# Tuning a nanobody against an eL8/eL30/eS12/Gadd45 family protein

The target is a ribosomal protein eL8/eL30/eS12/Gadd45 domain-containing protein from Bacillota, possibly just one domain of it: MEGEKSSNSAGPAVVAGLREVTRGIKENRIKSVTIALNADEKLKNQLSSICLLNKIPMSYIRSKEELGQIMGLEVSCSVTGELK

The starting binder is a nanobody: QVQLVESGGGLVQAGGSLRLSCAVSGRTSSIAQMGWFRQAPGKEREFVATIIRSDGSTLYADSVKGRFTISRDTAKNMVFLQMNSLKIEDTALYYCAVSPVISLRPGYRPSIGTYWGQGTQVTVSS

The two are predicted to dock like this:
């Protein structure tokens, strides 16, 4: 069972933020990207292009607040990348 | 937190049908996508079907297209899997999963934040 194992406490490692995710993609360390639907349109367009070019699958969540919550962050977050 | 309870599994002859149900409870307001996965002995868990809560859009694994139908009851927070024309290779432990994250990518894999049920066994005999 991949990163969604039976409620074990440790989740998969992620990076957050446009800069960190973009760097991770370029360094081939990202296996998937999650983006908040209420994130800035320019950011969403930029990430979509990068992910398409690098064949990185994208997923979406309704809000930056929810993304921060599920990733265990103290603040809202526009984008996360799951590390390989 | 969210709890899921699957039901409807059992023993059935090849060519038969079963309907799986999943009751979702707890803090369900953020749930956006629901689905079914299965794991046969000695194999990795694999995607079966998924449905978007808000608009009912679906995606199926190629191995089950035309035979399985996923549906949901938004008011009751339930998700269902109608399995027709069952084959011996459909034998597996079937898991319900729900997530606040939407993904319809080929080869769908659950994201961070996914809640899983305990599974219900489906056994197809010849």
């Amino acid at each position: 069972m991949e990163g969604e194992k039976s409620s074990n406490s440790a989740g998969p490692a992620v990076v957050a933020g446009l800069r960190e995710v973009t760097r991770g993609i370029k360094e081939n360390r990202i296996k998937s990207v999650t983006i908040a639907l209420n994130a800035d349109e320019k950011l969403k367009n930029q990430l979509s292009s990068i992910c398409l070019l690098n064949k990185i699958p994208m997923s979406y969540i309704r809000s930056k607040e929810e993304l921060g919550q599920i990733m265990g962050l103290e603040v809202s977050c526009s984008v996360t990348g799951e590390l390989k | 937190q969210v709890q899921l309870v699957e039901s409807g599994g059992g023993l059935v002859q090849a060519g038969g049908s079963l309907r799986l149900s999943c009751a979702v409870s707890g803090r369900t307001s953020s749930i956006a996508q629901m689905g079914w996965f299965r794991q046969a002995p000695g194999k990795e868990r694999e995607f079966v079907a998924t449905i978007i809560r808000s608009d009912g859009s679906t995606l199926y694994a190629d191995s089950v297209k035309g035979r399985f139908t996923i549906s949901r009851d938004t008011a009751k927070n339930m998700v269902f899997l109608q399995m027709n024309s069952l084959k011996i290779e459909d034998t597996a432990l079937y898991y319900c999963a729900v997530s606040p994250v939407i993904s319809l990518r080929p080869g769908y894999r659950p994201s961070i934040g996914t809640y899983w049920g305990q599974g219900t066994q489906v056994t197809v005999s010849s």

Residues are numbered sequentially along each chain, with no antibody numbering scheme. The site spans the target's strand M58–I61, nearby strand residues T34 and E82, helical residues E66 and Q69–M71, and loop residues P12, P57 and R62.

The binder starts out engaging it through CDR3. Its P100 rests on target I61 and I70, V101 on I61, R105 on P57, and I112 on P12, I70 and M71. Binder I102 hydrogen-bonds with target Y60 backbone to backbone, S103 bonds to S59, and R109 lies near the like-charged K31.

Every structure and effect on binding here comes from computation, not experiment. Each variant carries mutations in the binder and is compared with the incumbent, the best design so far.

## I52→R + V101→L

With I52→R + V101→L, the binder may well bind the target less avidly. I52, in CDR2, has no stable target contact, while V101 sits against target I61. The variant yields no trustworthy pose, so its contacts cannot be read. Either the new charge or the reshaped side chain could be responsible, and the starting design stays.

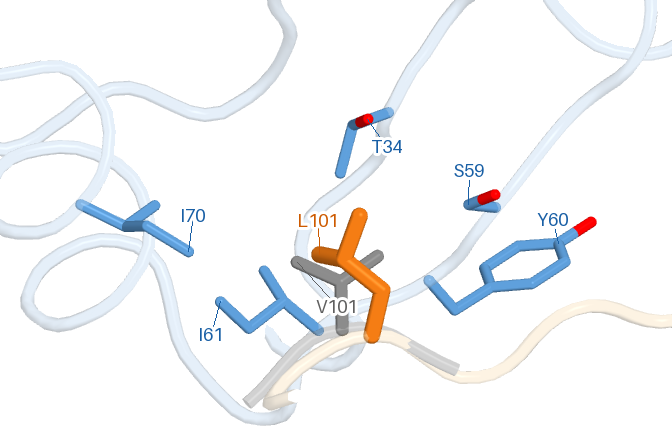
V101→L near target T34, I61 and I70, with the old side chain gray, the new one orange and target residues blue. Each close-up shows one of several predicted models, with close polar atoms joined by dashes; the text counts only contacts that most of the models share.

## V101→I + I102→V

Next comes V101→I + I102→V, which is predicted to help binding. The binder repositions, and the longer I101 reaches target T34 as well as I61. V102 keeps the backbone bond to target Y60 and now also nestles against that residue. Both side chains remain hydrophobic and β-branched, which suits pairing with a strand. Neither can take sole credit, and both enter the incumbent.

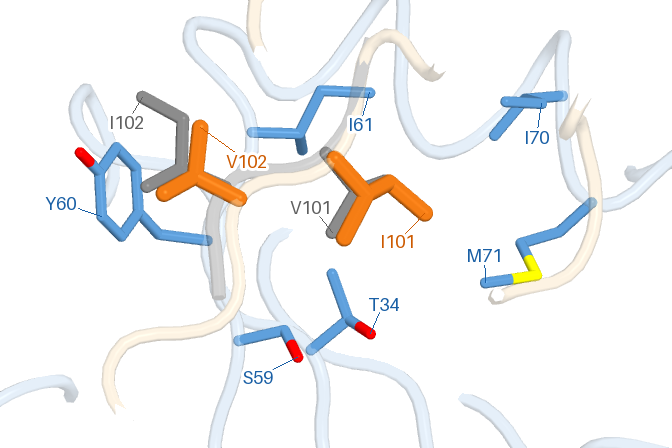
V101→I + I102→V beside target T34, Y60 and I61.

## S103→Q + R109→W

The S103→Q + R109→W variant probably binds worse in the model. Q103 only grazes target M58 and S59, as the incumbent's serine does, and neither arginine nor tryptophan at 109 holds a contact. The pose moves, letting binder Y108 lean on target S32 and hydrogen-bond to S32 and E82. These gains leave the decline unexplained, and the pair is dropped.

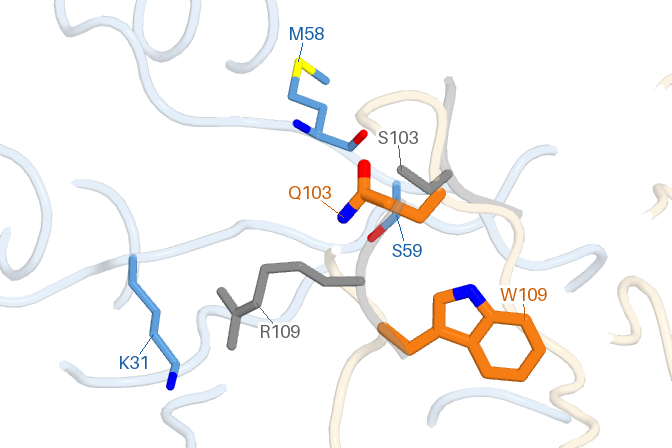
S103→Q + R109→W with target K31, M58 and S59.

## S30→I

The computed expectation is that S30→I leaves binding about unchanged. In CDR1, S30 brushes target R62 and E66, whereas isoleucine, in an altered pose, brushes only E66. A greasy side chain seems to have little to gain at this charged rim. Serine stays.

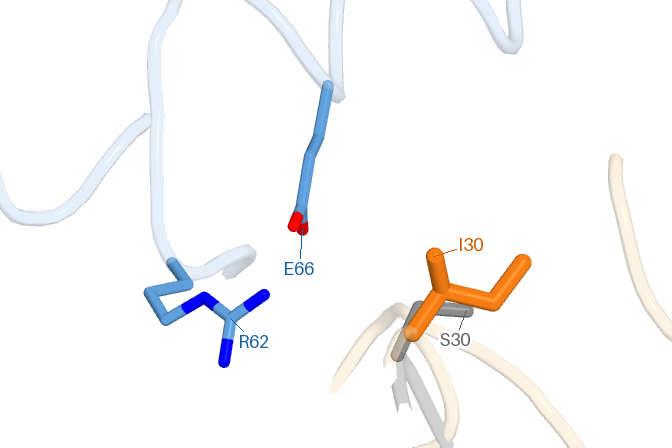
S30→I near target R62 and E66.

## Y108→F

In silico, Y108→F should raise affinity greatly. Neither ring makes a lasting target contact, but the binder settles differently. Its R109 now lies against target P57 and hydrogen-bonds to S59 and the M58 backbone, while R105 loses its packing on P57. Removing the hydroxyl apparently acts indirectly, favoring an arrangement in which arginine can donate bonds to the strand. F108 is carried forward.

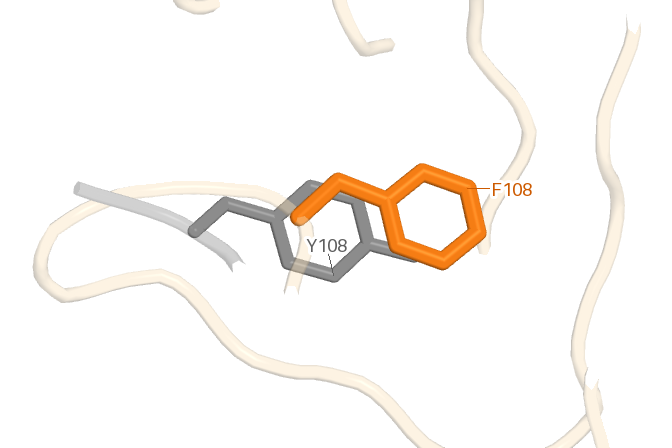
Y108→F, with no target residue close enough to draw.

## S103→K

With S103→K, the binder may well bind far less avidly. Serine makes only glancing contact with target S59, yet lysine leaves the model without a reliable pose. A long, charged side chain may be hard to accommodate next to the backbone pairing. The incumbent stands.

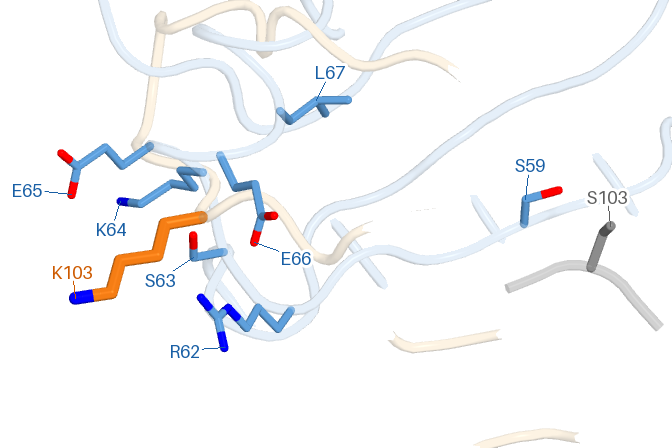
S103→K laid onto the earlier design's pose, with target S59 and R62–L67.

## S29→A

Consider S29→A, which is predicted to make essentially no difference to binding. A backbone hydrogen bond between this CDR1 residue and target R62 gives way to a faint touch. That peripheral bond seems to be worth little, and S29 remains.

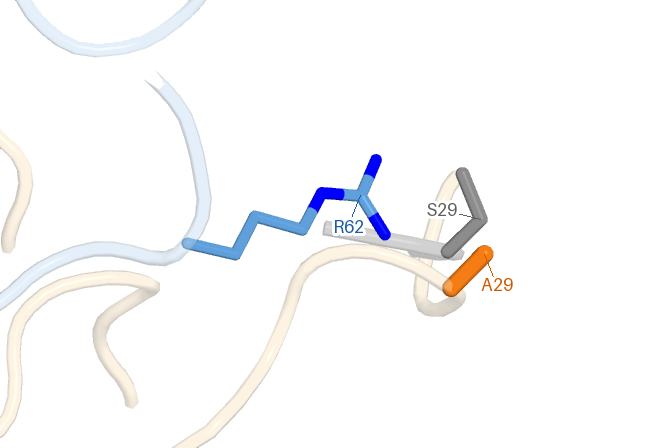
S29→A beside target R62.

## R105→V + I112→L

The R105→V + I112→L variant is expected to bind worse. Position 105 trades a light touch on target P57 for one on M58. L112 keeps target M71 and exchanges P12 for V14 and I70, so it still finds hydrophobic partners. However, binder R109 loses its hydrogen bonds to M58 and S59. That may be the cost, though it cannot be assigned to either mutation, and neither is kept.

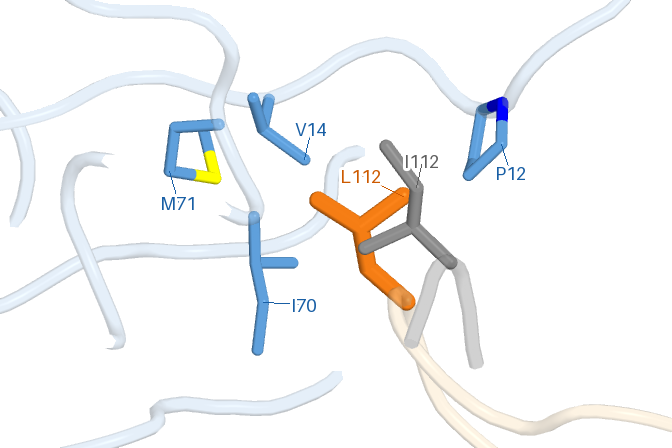
I112→L among target P12, V14, I70 and M71.

## A32→G + R105→G

The model suggests that A32→G + R105→G strengthens binding. Position 32, in CDR1, has no regular contact before or after, and G105 merely skims target M58 where arginine skimmed P57. The gain appears next door: binder L104 forms a backbone-to-backbone hydrogen bond with M58 and packs against M58 and Y60. Glycine's conformational freedom may let the loop extend its pairing along the strand. The two mutations are not tested separately, and both are adopted.

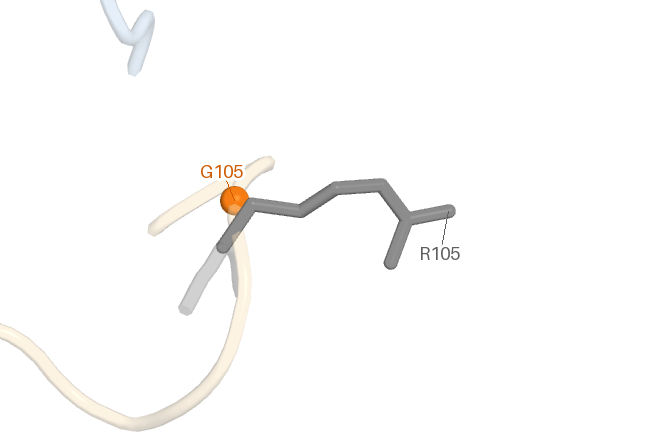
R105→G, with no target residue near enough to show.

## S103→G

In silico, S103→G should lower affinity sharply. Both residues sit at the very edge of contact with target M58 and S59, so the contacts offer no explanation. Perhaps glycine loosens the stretch between the paired V102 and L104. Serine is retained.

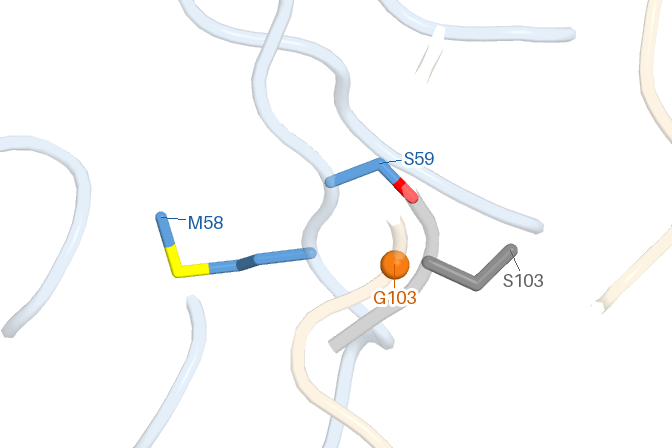
S103→G alongside target M58 and S59.

## V102→F

With V102→F, the modelled binder may well hold the target less tightly. Phenylalanine keeps the backbone bond and packing with target Y60 and also reaches L37, while binder I101 gains I70. But the binder shifts: L104 loses its bond and packing with target M58, and R109 loses its bond to the M58 backbone. The bulky ring seems to buy local contacts at the expense of those farther along the strand. V102 stays.

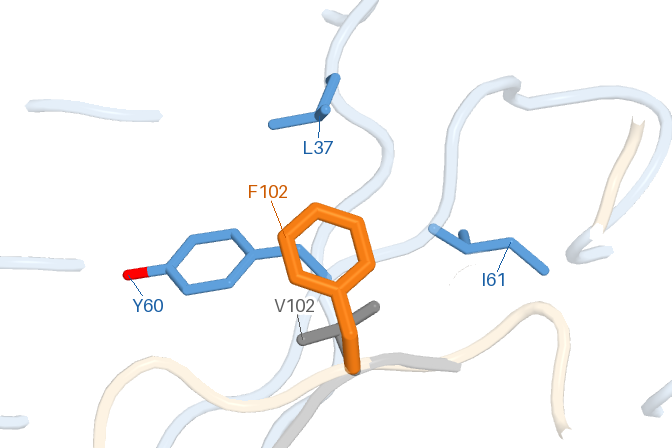
V102→F with target L37, Y60 and I61.

## V102→S

Now take V102→S, which is predicted to hurt binding badly. Serine preserves both the backbone bond and the contact with target Y60. The difference presumably lies in chemistry, since serine offers less nonpolar surface than valine and favors a strand conformation less. The incumbent is unchanged.

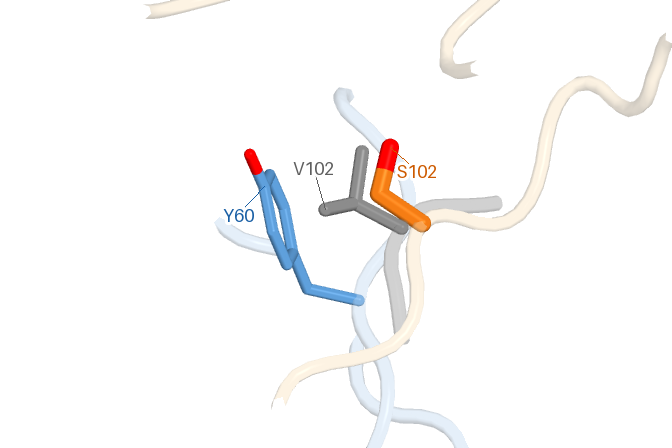
V102→S next to target Y60.

## P106→G

The P106→G variant probably binds better, by the computed estimate. Neither residue keeps up a target contact, and no contact change elsewhere accounts for the gain. Removing proline's ring may let CDR3 turn with less strain just beyond the paired segment. G106 joins the incumbent.

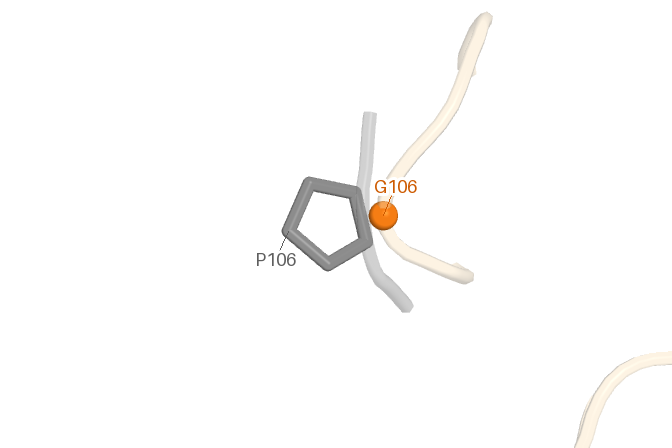
P106→G, with no target residue within drawing range.

## S103→G alongside G106

The prediction is that S103→G greatly weakens binding in this background too. Position 103 still only grazes target M58 and S59, but now the pose changes and binder R109 loses its hydrogen bonds to both. Together with the lysine result, this suggests that the position needs a small side chain that still restrains the backbone. S103 stays.

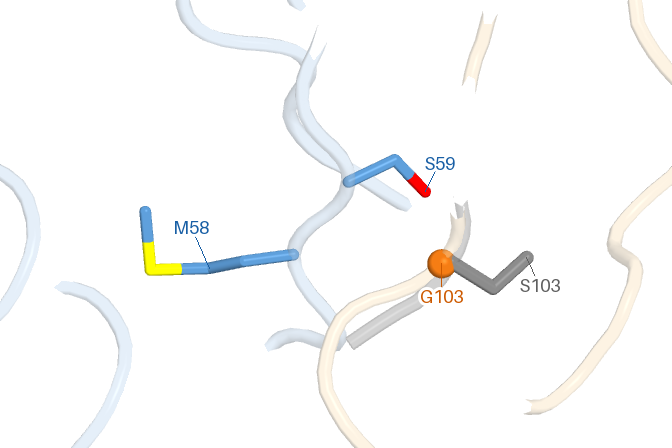
S103→G in the G106 background, near target M58 and S59.

## S111→Y

In silico, S111→Y should lower affinity. Serine just reaches target E82, whereas tyrosine spreads across P12, V14, M71 and E82. Meanwhile, binder R109 comes away from target P57. The large ring may disturb the loop's seating more than its new contacts repay, and it is not kept.

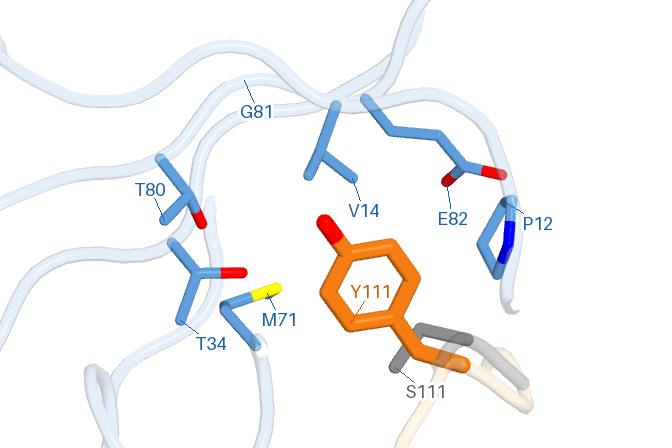
S111→Y among target P12, V14, M71 and E82.

## V102→L

With V102→L, the binder may well bind much less avidly. The backbone bond to target Y60 survives, but the packing against Y60 disappears, as does that of binder R109 against P57. Leucine is hydrophobic but branches farther from the backbone than valine. Set beside phenylalanine and serine, it suggests that this position favors a compact, β-branched, nonpolar side chain. Valine remains.

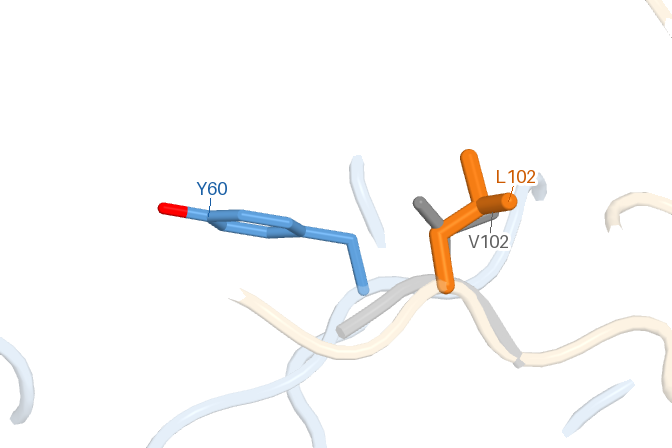
V102→L beside target Y60.

## The final design

The best design carries A32→G + V101→I + I102→V + R105→G + P106→G + Y108→F. It has a confidently modelled interface and is predicted to bind far better than the start.

Its sequence is: QVQLVESGGGLVQAGGSLRLSCAVSGRTSSIGQMGWFRQAPGKEREFVATIIRSDGSTLYADSVKGRFTISRDTAKNMVFLQMNSLKIEDTALYYCAVSPIVSLGGGFRPSIGTYWGQGTQVTVSS

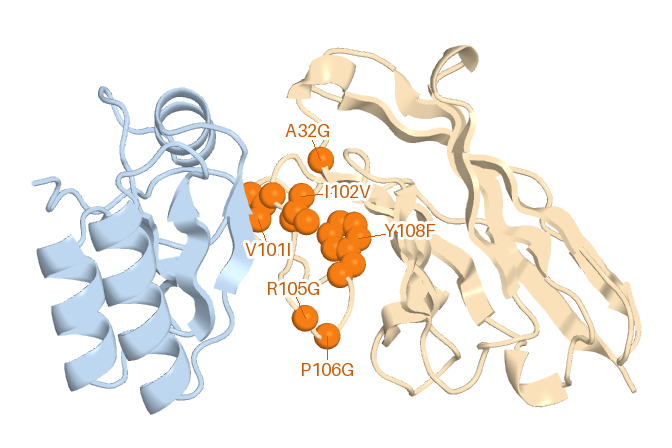
The final complex, with the target pale blue, the binder pale orange and side chains that differ from the start as orange spheres.

## What this target wants from a binder

The predictions favor a CDR3 that pairs with the target's strand, binder V102 with Y60 and L104 with M58. Valine is the best side chain tried at 102, and leucine at 104 covers M58 and Y60. Hydrophobic residues fill out the interface: binder P100 on target I61 and I70, I101 on T34 and I61, and I112 on P12 and M71. Binder R109 supplies a polar anchor, resting on P57 and bonding to M58 and S59, and several variants with weaker predicted binding lose part of it.

Residues with little or no contact also appear to matter, probably by shaping the loop. The predictions favor serine at 103, glycine at 106 and phenylalanine at 108, as well as glycines at 32 and 105 taken together. The substitutions tried at CDR1 positions 29 and 30 make little difference.

The computed results argue against phenylalanine, leucine or serine at 102, lysine or glycine at 103, and tyrosine at 111. Extra contacts do not appear to pay when they unsettle the binder's hold along target P57–Y60.